Sequence edits in an antibody Fv modelled against a TfoX N-terminal domain-containing protein

The target, from an unclassified Armatimonadota bacterium, has the sequence: MPNDKAQIEAWMAQMNAHTPVRTRAMFGGHGFYAGDIFFALADDNHLYFKVDDSNRADFESHGMEPFVPWPGAAPMGYYPLPTAILNDPEELGVWMDAAIAVAEANKKPARPRKKKA

The starting Fv, with heavy and light chains each numbered sequentially, is: VH: EVQLVESGGGVVQPGRSLRLSCAASGFTSSYYYDHWVRQAPGKGLEWVAVIPSSTGDTYYADSVKGRFTISRDNSKSTLYLQMNNLRAEDTAVYYCARQDFSSNYFDFPSLGQLDYWGQGTLVTVSS VL: QSVLTQPPSVSAAPGQKVTISCSGSSSNIGGGYVSWYQQLPGTAPKLLIYDNNQRPSGIPDRFSGSKSGTSATLGITGLQTGDEADYYCGTDDDSLDAVVFGGGTKLTVL

Predicted starting complex, target first:
């Protein structure tokens, strides 16, 4: 199902209270960007943050589970944002910063140029 | 190792229907969008349709809305394009393409990034 | 009449360099990420550049990409005869809710 526009606007207002965030519609879903860093998405009216080993425990401690589309598939690098975190502006900012750092760390680099010492 | 193989192309008369298939193999990812893209002889690429893996909702180019239907059978790892009321301007090589968000989502593909392509199947609509 | 504008052709000698431009708008290039595709004669397109300036594994560093505002550029240096192909820019367009491509640029290596 397409994301509800009012819901997207509400999430945008909450996230922008912490740092500038822009959104872009994508086939009924939405991507969320801090500058050029794609750190979150909304699909089927659920908000997901990027997750790796550095922030996974935070999501799991709130009972969040990764998306697994069928039995035996690998977990995806997305977790639903807990409502308790979304509704706490200070914590939301902390979790946004972590997801942005995950997105920065996991962006594939261009073929590196050697830098001279 | 990964492969997309289209089939079902052929010569048909205007107003008729045709169904294309795209068999996917070797993929391990859990999150992907499957697309059809076409290329008329001697012309450029034209995006046709997409089906996201997570929602199953479908999206189409204006030139095919109401006539074409994209679908997927996950049990057969097969993508389909049902093309109804075909017109001469639908003549093209039809490619399936997969946008792969990788199983761990660490490659950060943008939406509209078409990572893997099949070889294409030719549809000729001629009276 | 493609949504993104590319020159129809470019040419240069082996060993030289070329650039291929791609012009769009705020609803596509300006807000999104640009990909480039190489289509060798008689073959399917293949991803050449993603995320504006990143190369997939196996693409040599003679291929480069950049984006500024609503325009993108593919750069190819050290031209080889095997680089003769059609080149397409592509991105998503959030006003059309669609993937959009440029009209393609035919590269000839003389």

The site centres on a target strand carrying Arg22, Arg24 and Met26 and the adjoining Phe27 loop. Initially the light chain engages both arginines, both chains surround Phe27, and heavy CDR-H1 meets target Pro69 and Met76. Binder residues are labelled heavy or light throughout. All structures and effects come from a predictive model, and real binding may differ. Each design is compared with the reference, the best design up to that point.

1. Heavy Tyr105→Trp in CDR-H3 is paired with light Arg55→Gln in CDR-L2. The tyrosine grazes target Lys50, Gly77 and Tyr78, and the arginine grazes target Arg111. When these edits enter the starting design, predicted binding improves, and this design becomes the reference. The pose shifts, heavy Trp105 rests against target Gly77, and light Gln54 gains a hydrogen bond to the backbone of target Pro109. The larger ring or the removal of a positive charge near target Arg111 could be responsible.

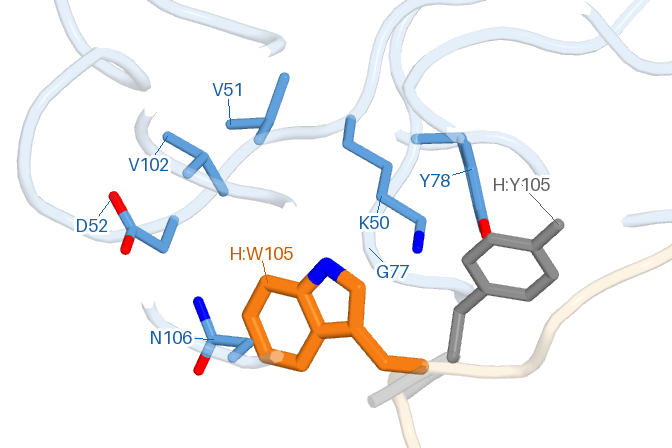
Heavy Tyr105→Trp near target Lys50, Gly77 and Tyr78, with the old side chain gray, the new one orange and target residues blue. In every panel, a dashed line is a polar contact in that particular model; the discussion ignores those that don't recur across predictions.

2. Heavy Pro109→Arg replaces a CDR-H3 proline lying against target Phe38. Relative to the reference, the edit makes the Fv a much better predicted binder, and it is carried forward. In a shifted pose, the arginine forms a salt bridge with target Asp36, hydrogen-bonds to its backbone and contacts target Arg24 and Tyr33. Heavy Tyr31 also gains hydrogen bonds to the backbone of target Ala74 and Pro75. Reaching Asp36 with a long, positive side chain apparently outweighs the like charge of nearby target Arg22.

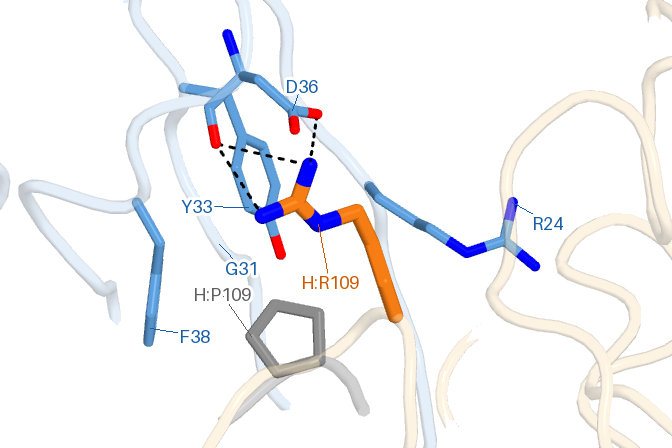
Heavy Pro109→Arg with target Arg24, Tyr33, Asp36 and Phe38.

3. Light Asp94→Tyr changes a CDR-L3 residue that contacts target Arg24 and forms a salt bridge with it. For this edit, the predicted verdict on binding is unfavorable, and the reference stands. Tyrosine keeps the contact but not the salt bridge, and the backbone of light Ser27 loses its hydrogen bond to the same arginine. A neutral ring seems a poor substitute for the complementary charge.

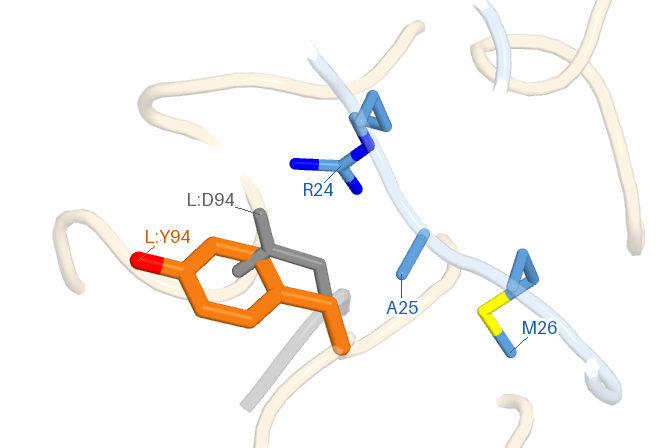
Light Asp94→Tyr beside target Arg24, Ala25 and Met26.

4. Light Gly32→Asp in CDR-L1 accompanies light Val99→Thr in CDR-L3. The original residues make only marginal contact with target Arg24 and Phe27, respectively. Given these edits, the design is expected to fall far short of the reference, and both are dropped. The model cannot place the Fv reliably, so contacts offer no explanation. Either crowding at the former glycine or added polarity beside Phe27 might contribute.

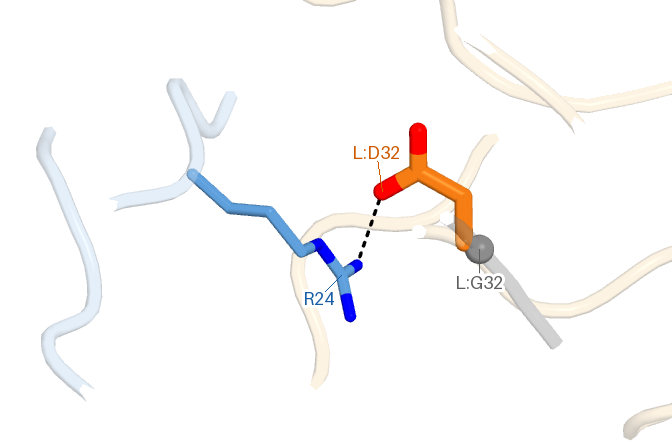
Light Gly32→Asp near target Arg24.

5. Heavy Arg109→Leu replaces the side chain that bonds to target Asp36 and lies against target Arg24 and Tyr33. With this edit introduced, predicted binding declines sharply, so arginine stays. Leucine retains only the Tyr33 contact, and a new hydrogen bond from the heavy Asn104 backbone to target Lys50 does not compensate. The polar link to Asp36 therefore appears more valuable than hydrophobic contact alone.

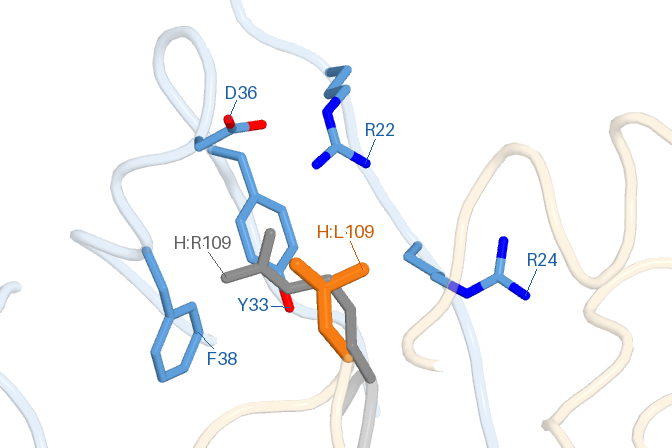
Heavy Arg109→Leu among target Arg22, Arg24, Tyr33, Asp36 and Phe38.

6. Heavy Asp107→Phe is combined with light Asp94→Ser. The CDR-H3 aspartate hydrogen-bonds to target Tyr33 and contacts target Phe38, while the light aspartate pairs with target Arg24. Relative to the reference, the pair yields a much poorer predicted binder and is discarded. The pose changes, with heavy Phe107 against target Pro69 and Met76. Both the hydrogen bond and the salt bridge disappear, and either loss could matter.

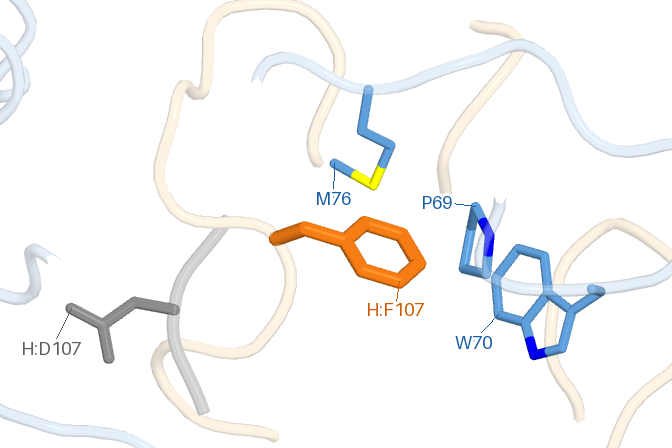
Heavy Asp107→Phe with target Pro69, Trp70 and Met76, the old binder overlaid on the new pose.

7. Heavy Tyr31→Trp is made with heavy Arg109→Thr. The CDR-H1 tyrosine lies against target Pro69, Trp70, Ala74 and Met76 and hydrogen-bonds to the backbone there, while the arginine engages target Asp36. Here the computed verdict is strongly unfavorable, and neither edit is kept. Tryptophan preserves most of the nonpolar contact but not the hydrogen bonds. Threonine hydrogen-bonds to target Tyr33 but misses Asp36. That loss echoes design 5 and may suffice, leaving the tryptophan's own effect unknown.

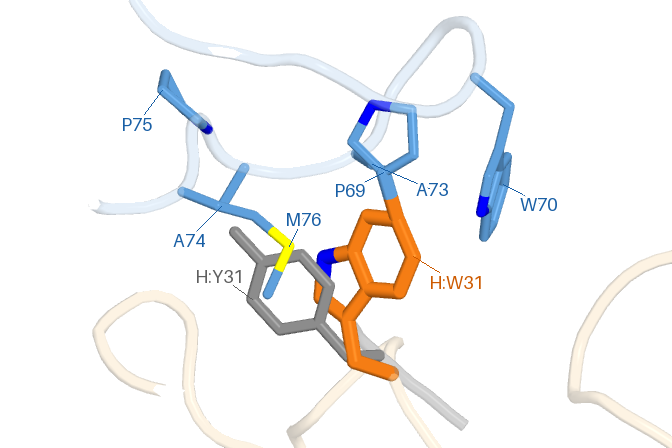
Heavy Tyr31→Trp beside target Pro69, Trp70, Ala73, Ala74 and Met76.

8. Heavy Ser103→Gly removes a small CDR-H3 side chain touching target Met76. Given this edit, the design is expected to roughly equal the reference, which is retained. Glycine makes no persistent contact with the target, suggesting that the serine contributes little.

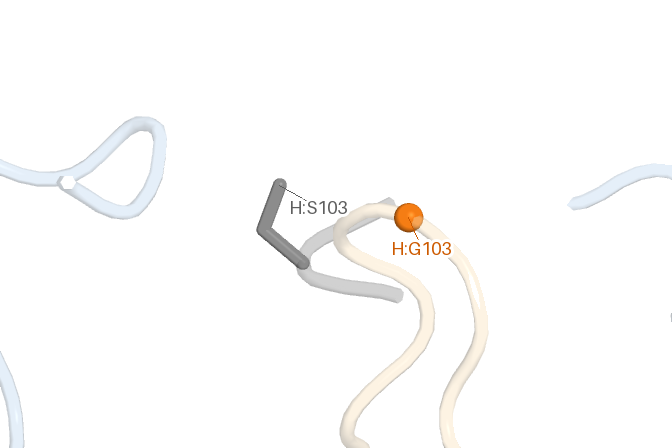
Heavy Ser103→Gly, with the old binder overlaid on the new pose and no target residue close enough to draw.

9. Heavy Ser54→Leu and heavy Tyr59→Met both lie in CDR-H2. The serine touches target Trp70, and the tyrosine contacts target Phe27 and Gly28 and hydrogen-bonds to their backbone. When both edits are introduced, predicted binding declines, and the reference is unchanged. Leucine still meets Trp70 and methionine still meets Phe27, but the hydrogen bonds are gone. The pose also shifts, costing heavy Tyr31 part of its grip. Either added bulk or the missing ring could underlie the decline.

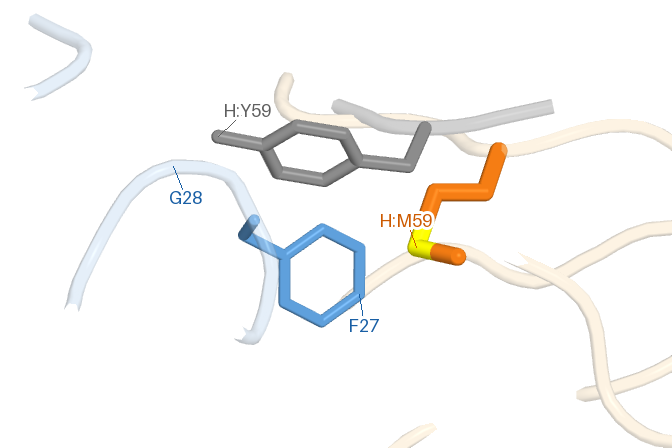
Heavy Tyr59→Met beside target Phe27 and Gly28.

10. Heavy Trp105→Glu is paired with light Asp92→Ser in CDR-L3. The tryptophan now lies along the target's basic tail, between Lys108 and Arg113. The aspartate contacts target Met26 and holds target Arg24 through a salt bridge and a backbone hydrogen bond. Relative to the reference, these edits give a better predicted binder, which becomes the new reference. Glutamate forms a salt bridge with target Lys50 and touches target Lys108. Serine trades its predecessor's salt bridge for a hydrogen bond and keeps the other contacts. An acid plausibly suits the lysine-rich surroundings of heavy position 105, although neither edit is tested alone.

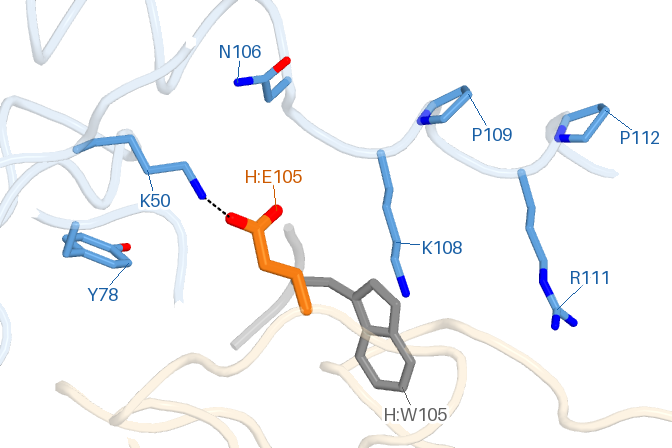
Heavy Trp105→Glu near target Lys50, Lys108, Pro109 and Arg111.

11. Heavy Tyr59→Trp accompanies heavy Glu105→Asp. The tyrosine binds the target Phe27 loop, and the glutamate pairs with target Lys50. For this combination, the predicted verdict is neutral, and the reference stays. Tryptophan keeps the Phe27 contact without the backbone hydrogen bonds, and aspartate moves the salt bridge to target Lys108. Unless opposing effects cancel, an aromatic ring and an acid may be adequate at these respective positions.

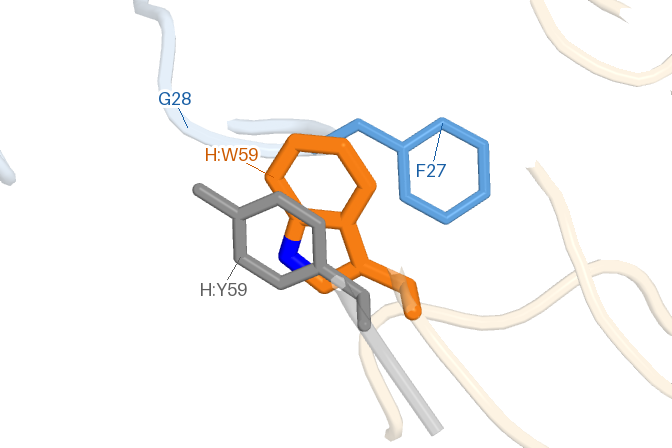
Heavy Tyr59→Trp beside target Phe27 and Gly28.

12. Light Ser92→Tyr enlarges a residue that hydrogen-bonds to target Arg24 and touches target Met26. Given this edit, the design is expected to bind far less well than the reference, so serine remains. Tyrosine reaches target Phe27 and bonds to its backbone, but the side-chain bond to Arg24 is lost. Light Asp97 and heavy Leu111 also lose interactions with Phe27, suggesting that the bulky ring displaces established partners.

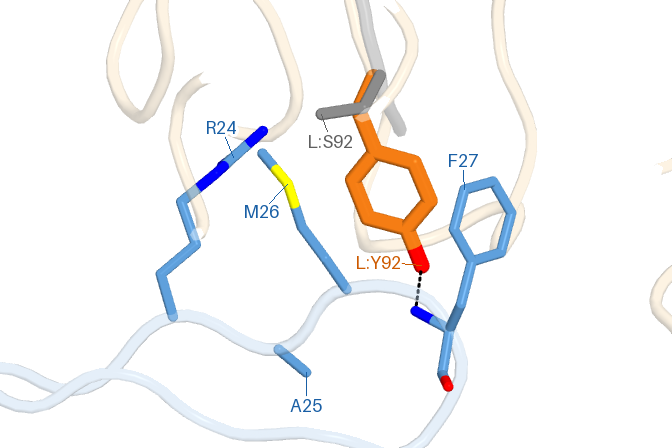
Light Ser92→Tyr with target Arg24, Ala25, Met26 and Phe27.

13. Heavy Tyr33→Phe removes the hydroxyl from a CDR-H1 residue that only brushes target Phe27. With this edit, predicted binding holds about steady, and the reference is kept. Phenylalanine makes no lasting target contact, so the hydroxyl appears dispensable.

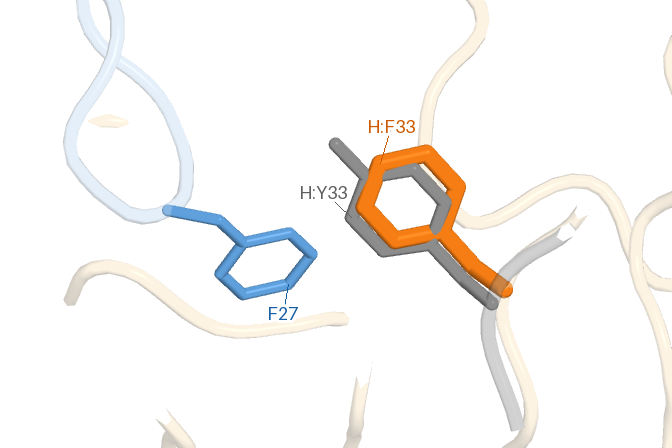
Heavy Tyr33→Phe near target Phe27.

14. Heavy Tyr59→Leu is combined with heavy Asp107→Thr. The tyrosine engages target Phe27 and Gly28, and the aspartate engages target Tyr33 and Phe38. Relative to the reference, the pair gives a much poorer predicted binder and is not adopted. No dependable arrangement of the complex emerges, so the structural cause is unresolved.

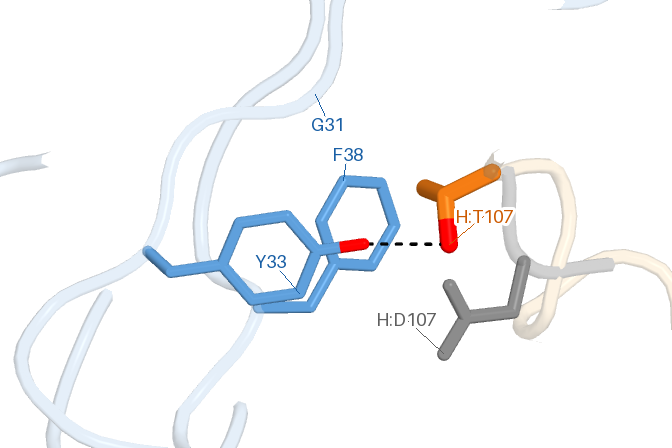
Heavy Asp107→Thr near target Gly31, Tyr33 and Phe38.

15. Heavy Leu111→Phe in CDR-H3 is made with light Asp97→Glu in CDR-L3. The leucine contacts target Met26 and Phe27, while the aspartate lies against Phe27 and hydrogen-bonds to its backbone. The computed verdict on these edits is unfavorable, and both are dropped. Phenylalanine keeps both contacts, whereas glutamate keeps only the hydrogen bond. Both side chains are larger, so crowding around Phe27 is a possible cause.

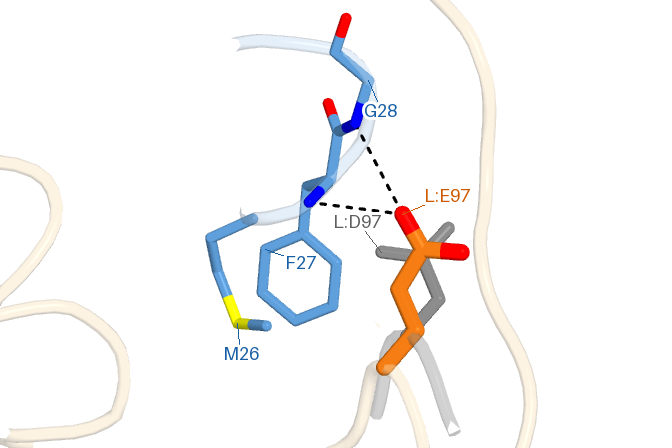
Light Asp97→Glu beside target Met26, Phe27 and Gly28.

Design 10 is the best overall, with a confidently modelled interface and far better predicted binding than the start. It carries heavy Tyr105→Glu and Pro109→Arg with light Arg55→Gln and Asp92→Ser.

Its sequence is: VH: EVQLVESGGGVVQPGRSLRLSCAASGFTSSYYYDHWVRQAPGKGLEWVAVIPSSTGDTYYADSVKGRFTISRDNSKSTLYLQMNNLRAEDTAVYYCARQDFSSNEFDFRSLGQLDYWGQGTLVTVSS VL: QSVLTQPPSVSAAPGQKVTISCSGSSSNIGGGYVSWYQQLPGTAPKLLIYDNNQQPSGIPDRFSGSKSGTSATLGITGLQTGDEADYYCGTSDDSLDAVVFGGGTKLTVL

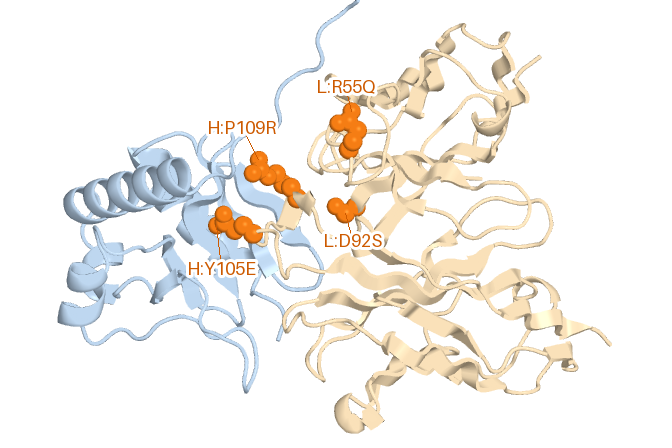
The final complex, with the target pale blue, the binder pale orange and side chains that differ from the start as orange spheres.

The predictions favor charged partners placed to match this target. The clearest is arginine at heavy 109, reaching target Asp36. Target Arg24 is best served by aspartate at light 94 and a small polar residue at light 92. Paired edits also suggest an acid at heavy 105, near target Lys50 and Lys108, and aspartate at heavy 107, bonded to target Tyr33.

Nonpolar contacts complete the modelled interface. Target Phe27 is surrounded by heavy Trp47, Val50, Tyr59 and Leu111 and light Asp97 and Val99, with an aromatic ring apparently preferred at heavy 59. Heavy Phe106 and Phe108 cover target Phe38, and heavy Tyr31 lies against target Pro69, Trp70 and Met76. Heavy 33 and 103 tolerate the small deletions of side-chain atoms tried. The predictions argue against neutral replacements at heavy 109 or light 94, a bulky ring at light 92 and, more tentatively, larger side chains at heavy 111 and light 97.